Student: What is the starting design, and how does it sit?

Tutor: It is a nanobody with no reliably predicted position on its target, a DUF559 domain-containing protein from Enterovirga sp. DB1703. All structures and binding outcomes here come from a prediction model, not from measurement.

Student: I'll number each chain sequentially, without an antibody numbering scheme.

Target: MTRHEVKVWNWIREVLVPLGFHFRRQVPIGRYVVDFACLKQRLIVELDGEQHGRDPAIEAADRERDRLLSREGYQVLRFTNQDVDRRKIVVLDTILAALRGEWSARNPASPDVRSPYNRAN

Starting nanobody: QVQLQESGGGLVQAGGSLRLSCAGSGRTLSNYFIAWFRQAPGKEREFVSSISPFLGVPVYRDSVKGRFTIARDNAANAVYLQMNSLKPEDTAVYYCAASSDDPGYDYWGQGTQVTVSS

Modelled complex:
């Protein structure tokens, strides 16, 4: 696992698992192996390297992978390494909202949790 | 460092209500996951309820869902657990805990006793 995958796994184990959510790492779903999954809630969490947002071919492959996982009933959340390094609480709050069915990138009513200025005191 | 103090515990008859408070000092609670745990004598500590910092997403242990309500009041720098329809099995010491930058729940109050008589 990468350094960032180790961080996110520790956060999930220490903050979300005590709340009753069961995550697994390196989970085979269909023909893909995903970074983290909560199978009961059909949620997948993926970490993308910095280059994922800069390479159209990688982005197209990610969209195809997400489409196929969605047909299996899964929601996919993707975070960059920068998100992990700078925005731990936003990452965790987004994951939790998705576990509760209160957030979706495809749902226009979902709140934008990536901006701390909308939520910070 | 954030400091947490629980209050609102006590003795109540079955079917009654209590409201627990988790007051924060030293830092605002607005950026923390806040969770309530409870521990009865001779048992392991168990999760009760939590509320997330930005979205305010509540989570409840199945056995308290529909009876307990968690709420955040940032102006009072506090989190509350409203406990209705209390049962003797809810008897425990209740702790609030906070998680922020470090993994896990690193900040804990001293606990407040809740006793539900039959």
């Amino acid at each position: 696992m990468t350094r960032h995958e180790v961080k996110v796994w520790n956060w999930i184990r220490e903050v979300l698992v005590p709340l009753g959510f069961h995550f697994r790492r390196q989970v085979p779903i269909g023909r893909y192996v995903v970074d983290f999954a909560c199978l009961k809630q059909r949620l997948i969490v993926e970490l993308d390297g910095e280059q994922h947002g800069r390479d159209p071919a990688i982005e197209a492959a990610d969209r195809e992978r997400d489409r196929l996982l969605s047909r299996e009933g899964y929601q996919v959340l993707r975070f960059t390494n920068q998100d992990v390094d700078r925005r731990k609480i936003v990452v965790l709050d987004t994951i939790l909202a998705a576990l509760r069915g209160e957030w979706s990138a495809r749902n226009p009513a979902s709140p934008d949790v990536r901006s701390p200025y909308n939520r910070a005191n | 460092q954030v400091q947490l103090q629980e209050s609102g515990g006590g003795l109540v008859q079955a079917g009654g209500s209590l409201r627990l408070s988790c007051a924060g000092s030293g830092r605002t609670l607005s950026n923390y996951f806040i969770a309530w745990f409870r521990q009865a004598p001779g048992k392991e500590r168990e999760f009760v309820s939590s509320i997330s910092p930005f979205l305010g997403v509540p989570v409840y242990r199945d056995s308290v869902k529909g009876r307990f309500t968690i709420a955040r009041d940032n102006a009072a720098n506090a989190v509350y657990l409203q406990m209705n329809s209390l049962k003797p099995e809810d008897t425990a010491v209740y702790y609030c805990a906070a998680s922020s930058d470090d993994p896990g729940y690193d900040y804990w109050g001293q606990g407040t006793q809740v006793t539900v008589s039959s």

What does G104W do in the binder's CDR3 loop?

Tutor: Gly104 has no dependable contacts to begin with. The candidate ranks lower and is still unplaced, so no contact explains the drop.

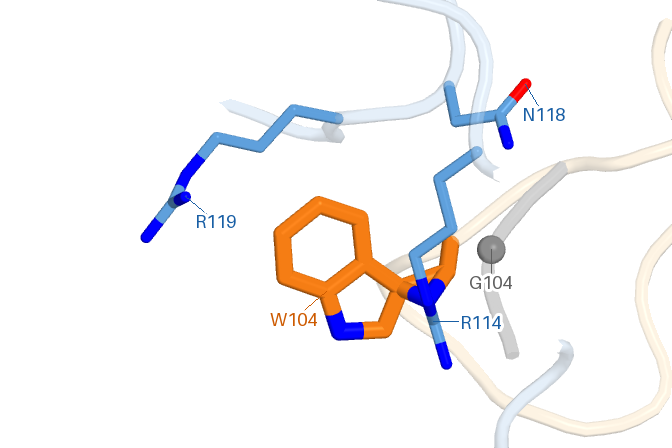
G104W near target Arg114, Asn118 and Arg119, with the old binder overlaid on the new pose: old side chain gray, new orange, target blue. These views use one predicted model apiece and draw its polar contacts as dashes; the text follows the consensus of the predictions, so the two can differ.

Student: And L55E, in CDR2?

Tutor: Leu55 has no established partners either. The calculation disfavors glutamate, and the pose stays uncertain.

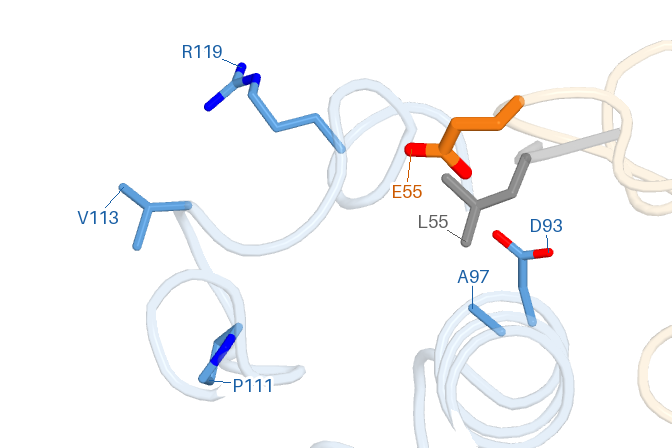
L55E near target Asp93, Ala97 and Pro111.

Student: What about F54W next door?

Tutor: Phe54 also lacks known contacts. This candidate ranks far higher and becomes the incumbent, the design to beat. A credible pose emerges, with Trp54 against target Val90, Asp93 and Val113 and a backbone hydrogen bond to Asp93. The larger ring probably covers enough surface to anchor the loop.

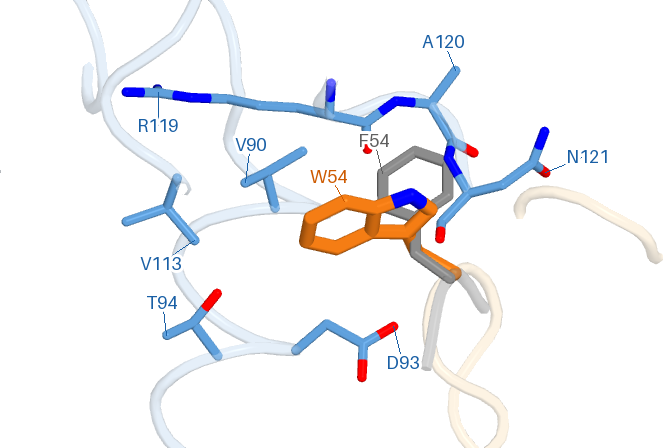
F54W near target Val90, Asp93 and Val113.

Student: Suppose W54N replaces the ring that makes those contacts.

Tutor: That is predicted to destabilize the complex greatly. The pose becomes unreliable, presumably because a small amide cannot cover the target's valines.

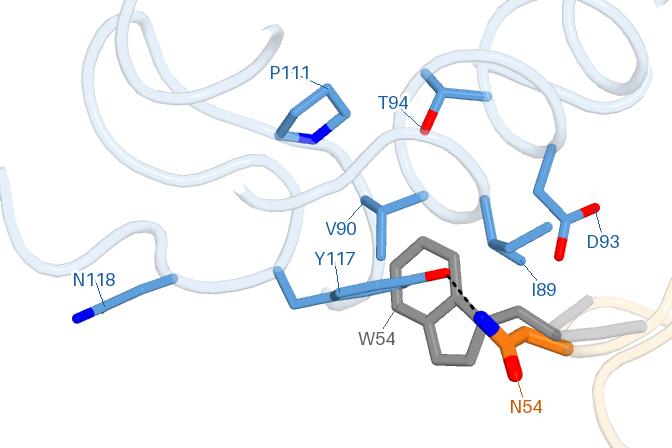
W54N near target Val90, Asp93 and Pro111.

Student: How do P58A and Y105W fare together?

Tutor: Binder Pro58 grazes target Arg100 and Glu102, while Tyr105 lies against target Val15, Pro18 and Leu19 and hydrogen-bonds to Val15's backbone. The pair ranks higher and is carried forward. Ala58 makes a backbone hydrogen bond to Arg100, and Trp105 keeps tyrosine's partners. Elsewhere, binder Asn31 and Pro53 leave target Ile89. Removing proline's constraint may help, as may the broader ring, but their effects cannot be separated.

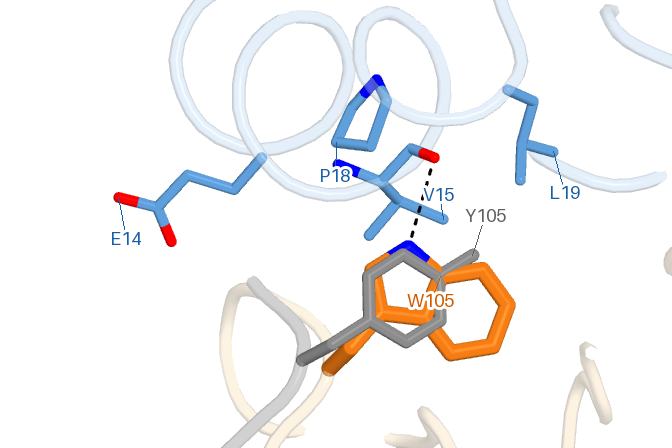
Y105W near target Val15, Pro18 and Leu19.

Student: What happens with V57Y?

Tutor: Binder Val57 nestles against target Leu96, Ala97 and Arg100. Tyrosine is strongly disfavored, leaving no trustworthy pose. The space probably cannot take a ring.

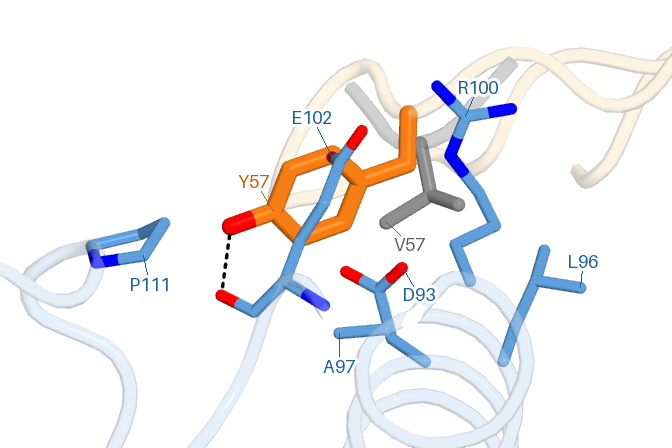
V57Y near target Leu96, Ala97 and Arg100.

Student: And W54R?

Tutor: In the incumbent, Trp54 covers target Val90, Asp93 and Pro111. Arginine ranks lower. It keeps the backbone bond to Asp93 and touches Ile89 and Val90, but misses Pro111. Its long chain seems only a partial substitute for a flat ring.

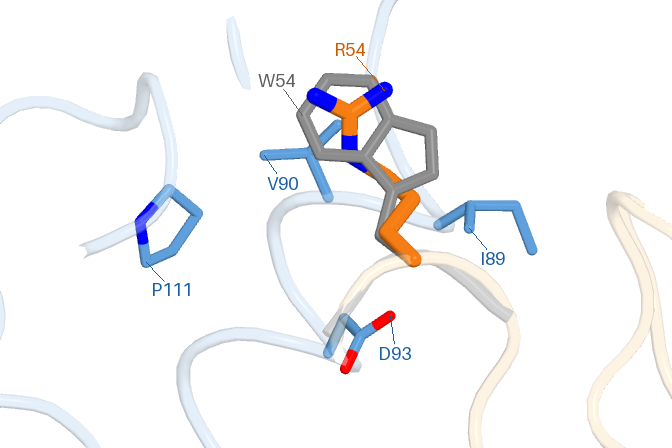
W54R near target Ile89, Val90 and Asp93.

Student: What does L55G do?

Tutor: Binder Leu55 rests on target Asp93 and Pro111, with a backbone hydrogen bond to Asp93. The candidate ranks far lower and cannot be placed with confidence. Glycine removes the packing and may loosen the loop.

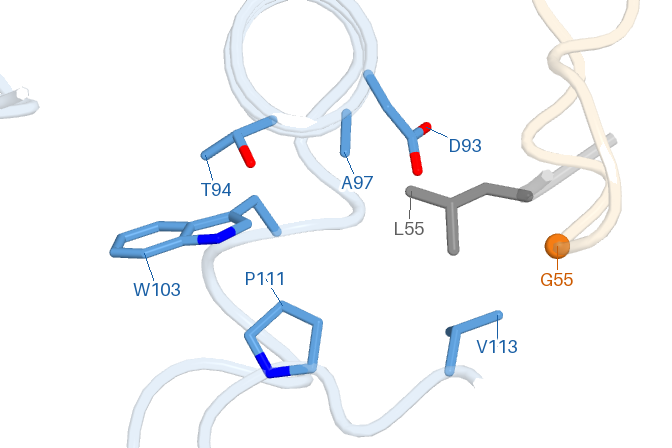
L55G near target Asp93 and Pro111.

Student: How about F33D with D101W?

Tutor: Phe33, in CDR1, contacts target Leu92, Asp93 and Leu96; binder Asp101 has a backbone hydrogen bond to target Lys88. The calculation strongly disfavors the pair, and no clear pose survives. An acid beside Asp93 could be responsible, but so could the added bulk at 101.

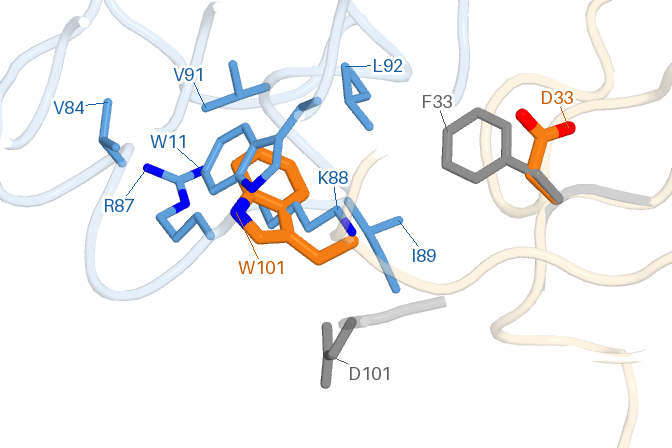
D101W and F33D overlaid on the earlier pose, near target Lys88, Ile89 and Leu92.

Student: And D101N alone, at that link to Lys88?

Tutor: The ranking is essentially unchanged, so the incumbent stays. Asn101 keeps the backbone bond, suggesting that the charge is dispensable.

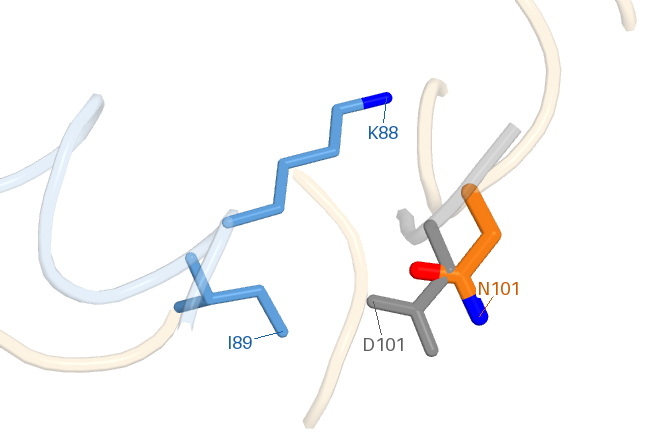
D101N near target Lys88 and Ile89.

Student: What about W105M?

Tutor: Binder Trp105 spans target Val15, Pro18 and Leu19 and bonds to Val15's backbone. Methionine is predicted to destabilize the complex severely, and the placement turns doubtful. Though hydrophobic, it lacks the flat face and hydrogen-bond donor that tyrosine and tryptophan share, which may explain the loss.

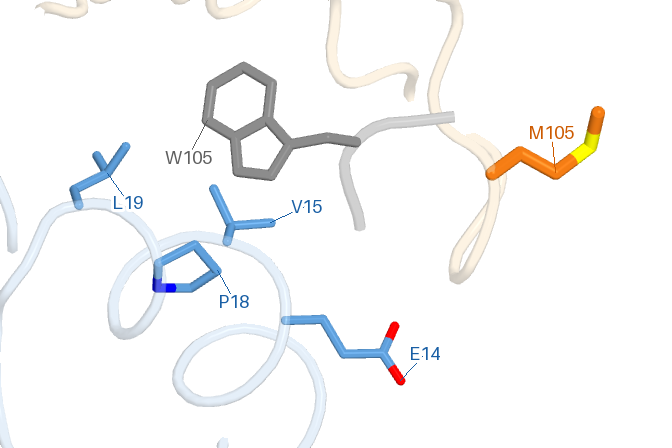
W105M overlaid on the earlier pose, near target Val15, Pro18 and Leu19.

Student: F33Y adds a hydroxyl to the ring touching target Leu92, Asp93 and Leu96. What follows?

Tutor: It ranks about level and is not adopted. Tyr33 hydrogen-bonds to Asp93, including its backbone, but loses Leu96, while binder Trp54 and Leu55 slip off target Pro111. Gains and losses may cancel.

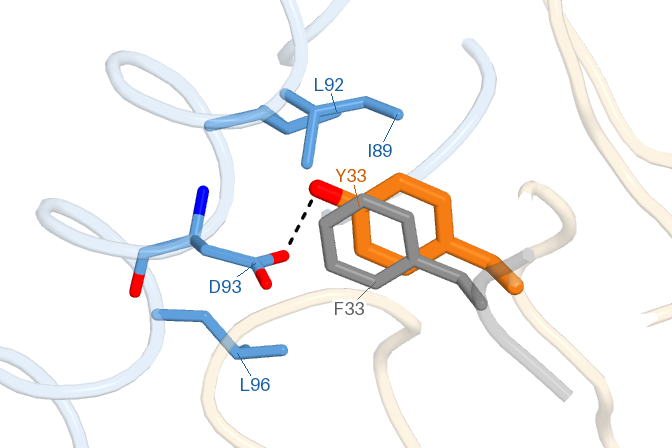
F33Y near target Leu92, Asp93 and Leu96.

Student: And L55T, where leucine meets target Asp93 and Pro111?

Tutor: It ranks much lower. Thr55 retains the backbone bond, adds another hydrogen bond to Asp93 and touches target Ala97, but gives up Pro111. Since glycine and glutamate also do worse, leucine's nonpolar bulk probably matters more than an extra polar bond.

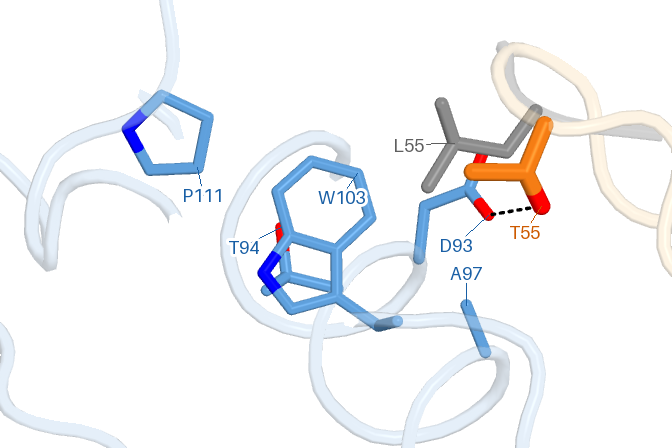
L55T near target Asp93, Ala97 and Pro111.

Student: What if W54G comes with S99G?

Tutor: Binder Trp54 holds target Val90, Asp93 and Pro111, whereas Ser99 only brushes target Val15. The combination is heavily disfavored and has no settled pose. Losing the ring is the likelier cause, given the other edits at 54, though S99G may contribute.

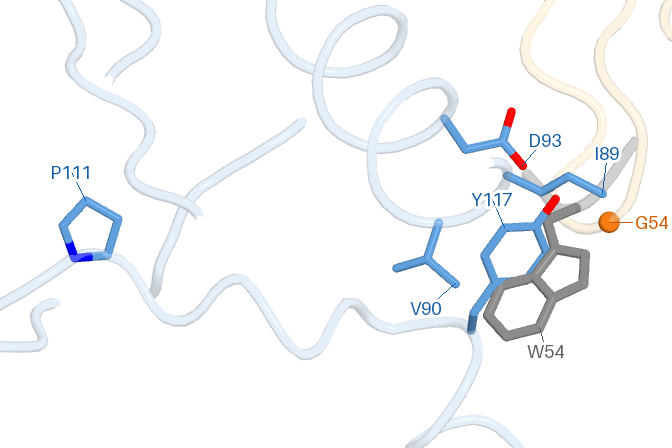
W54G near target Val90, Asp93 and Pro111.

Student: How do V59L and D102N compare?

Tutor: Binder Val59 touches target Phe21, Leu96 and Arg100, and Asp102 makes a backbone bond to target Lys88. The calculation has no real preference, so neither edit is kept. Leu59 loses Leu96 but holds its other partners, and Asn102 preserves a bond that needs no particular charge.

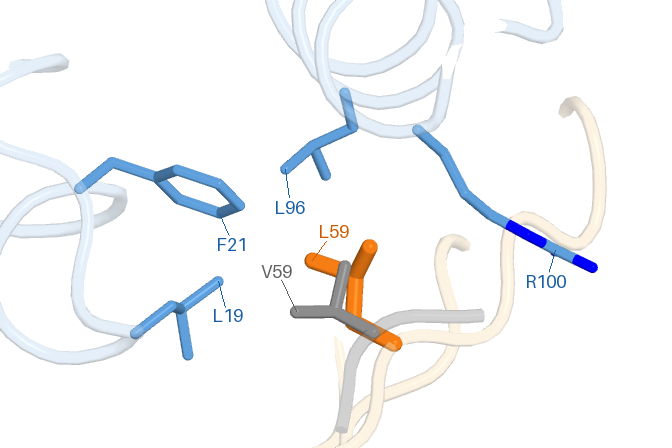
V59L near target Phe21, Leu96 and Arg100.

Student: What about A58T?

Tutor: Binder Ala58 contributes a backbone bond to target Arg100. Threonine is predicted to stabilize the complex and joins the incumbent. That bond persists, binder Pro53 regains target Ile89, and binder Leu55 trades target Pro111 for Trp103. With no new contact of its own, threonine may help by favoring an extended backbone.

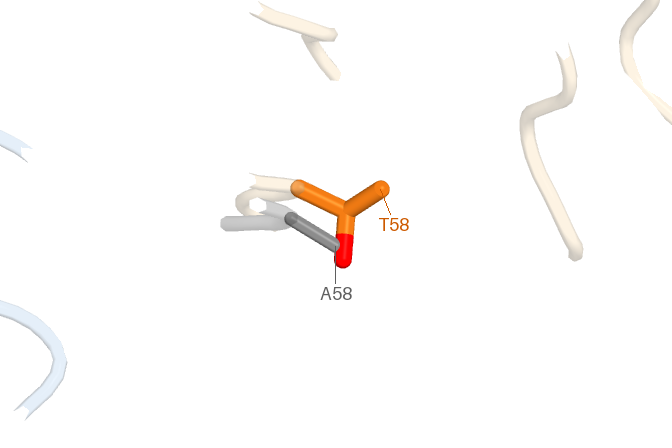
A58T, with no target residue close enough to draw.

Student: And S52V with D102N?

Tutor: Binder Ser52 hydrogen-bonds to target Asp93, and Asp102 still links to Lys88. This candidate ranks far lower. Asn102 keeps its bond, but Val52 merely presses against Asp93 and Leu96, and binder Val57 and Val59 lose Leu96. Because D102N appeared tolerated earlier, suspicion falls on the missing hydroxyl, although S52V is not isolated.

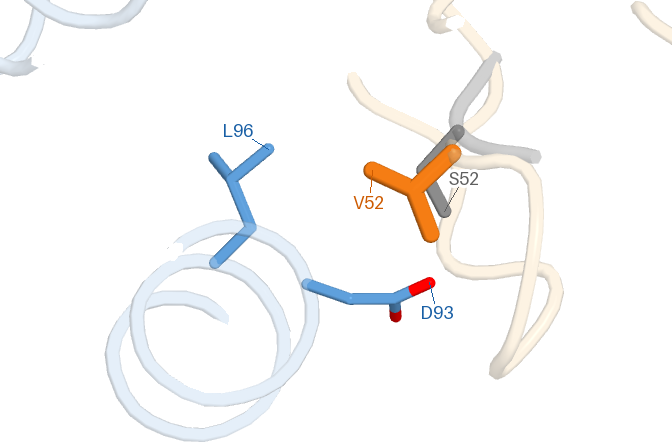
S52V near target Asp93 and Leu96.

Student: What does S99N do?

Tutor: Binder Ser99 skims target Val15 and Lys88. The ranking hardly moves, and the incumbent remains. Asn99 gains a hydrogen bond to Lys88 while binder Asp101 loses one, plausibly an even exchange.

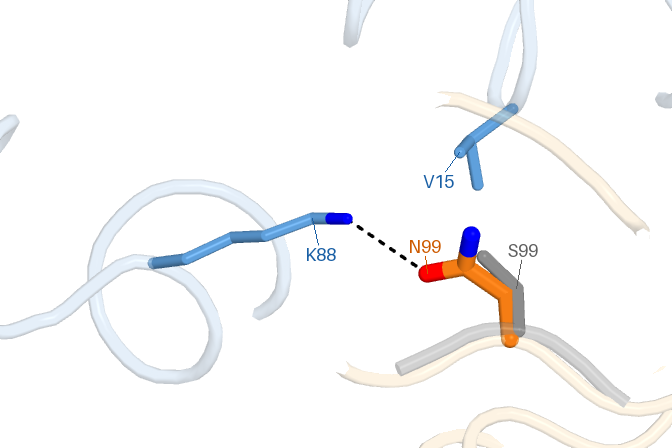
S99N near target Val15 and Lys88.

Student: Which design is best overall?

Tutor: The one carrying F54W, Y105W and P58T, reached by way of alanine. It ranks far above the start and has a confidently predicted interface.

Final nanobody: QVQLQESGGGLVQAGGSLRLSCAGSGRTLSNYFIAWFRQAPGKEREFVSSISPWLGVTVYRDSVKGRFTIARDNAANAVYLQMNSLKPEDTAVYYCAASSDDPGWDYWGQGTQVTVSS

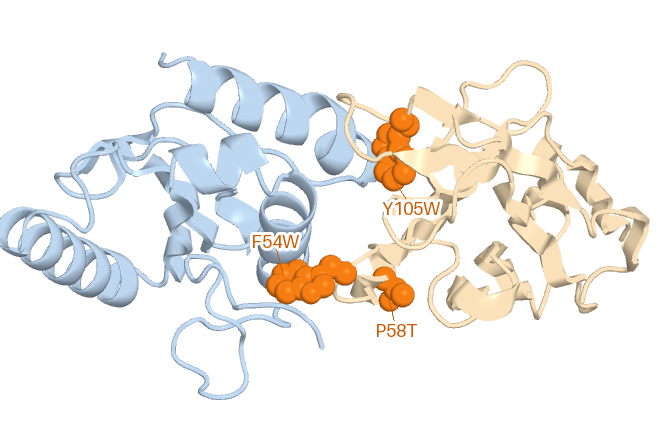
The final complex, target pale blue and binder pale orange, with side chains that differ from the start as orange spheres.

Student: So what does this target want from a binder?

Tutor: The predictions favor gripping two helical patches. On the target helix from Lys88 to Arg100, they favor binder tryptophan at 54 over Val90, leucine at 55 and a compact valine at 57. Target Asp93 is the hub, with hydrogen bonds to binder Ser52 and backbone bonds involving 54 and 55. Phenylalanine or tyrosine suits binder position 33, and threonine suits 58, whose backbone meets Arg100.

On the other patch, target Val15, Pro18 and Leu19, they favor an aromatic hydrogen-bond donor at binder position 105. The neighboring CDR3 residues 100 to 102 hold target Lys88 through backbone bonds, where acidic side chains appear optional.

The predictions argue against shrinking binder residues 54 or 55, putting a large ring at 57, removing the ring at 105 and, less certainly, losing the hydroxyl at 52. Extra hydrogen bonds bring no predicted gain here when they cost existing packing or another bond.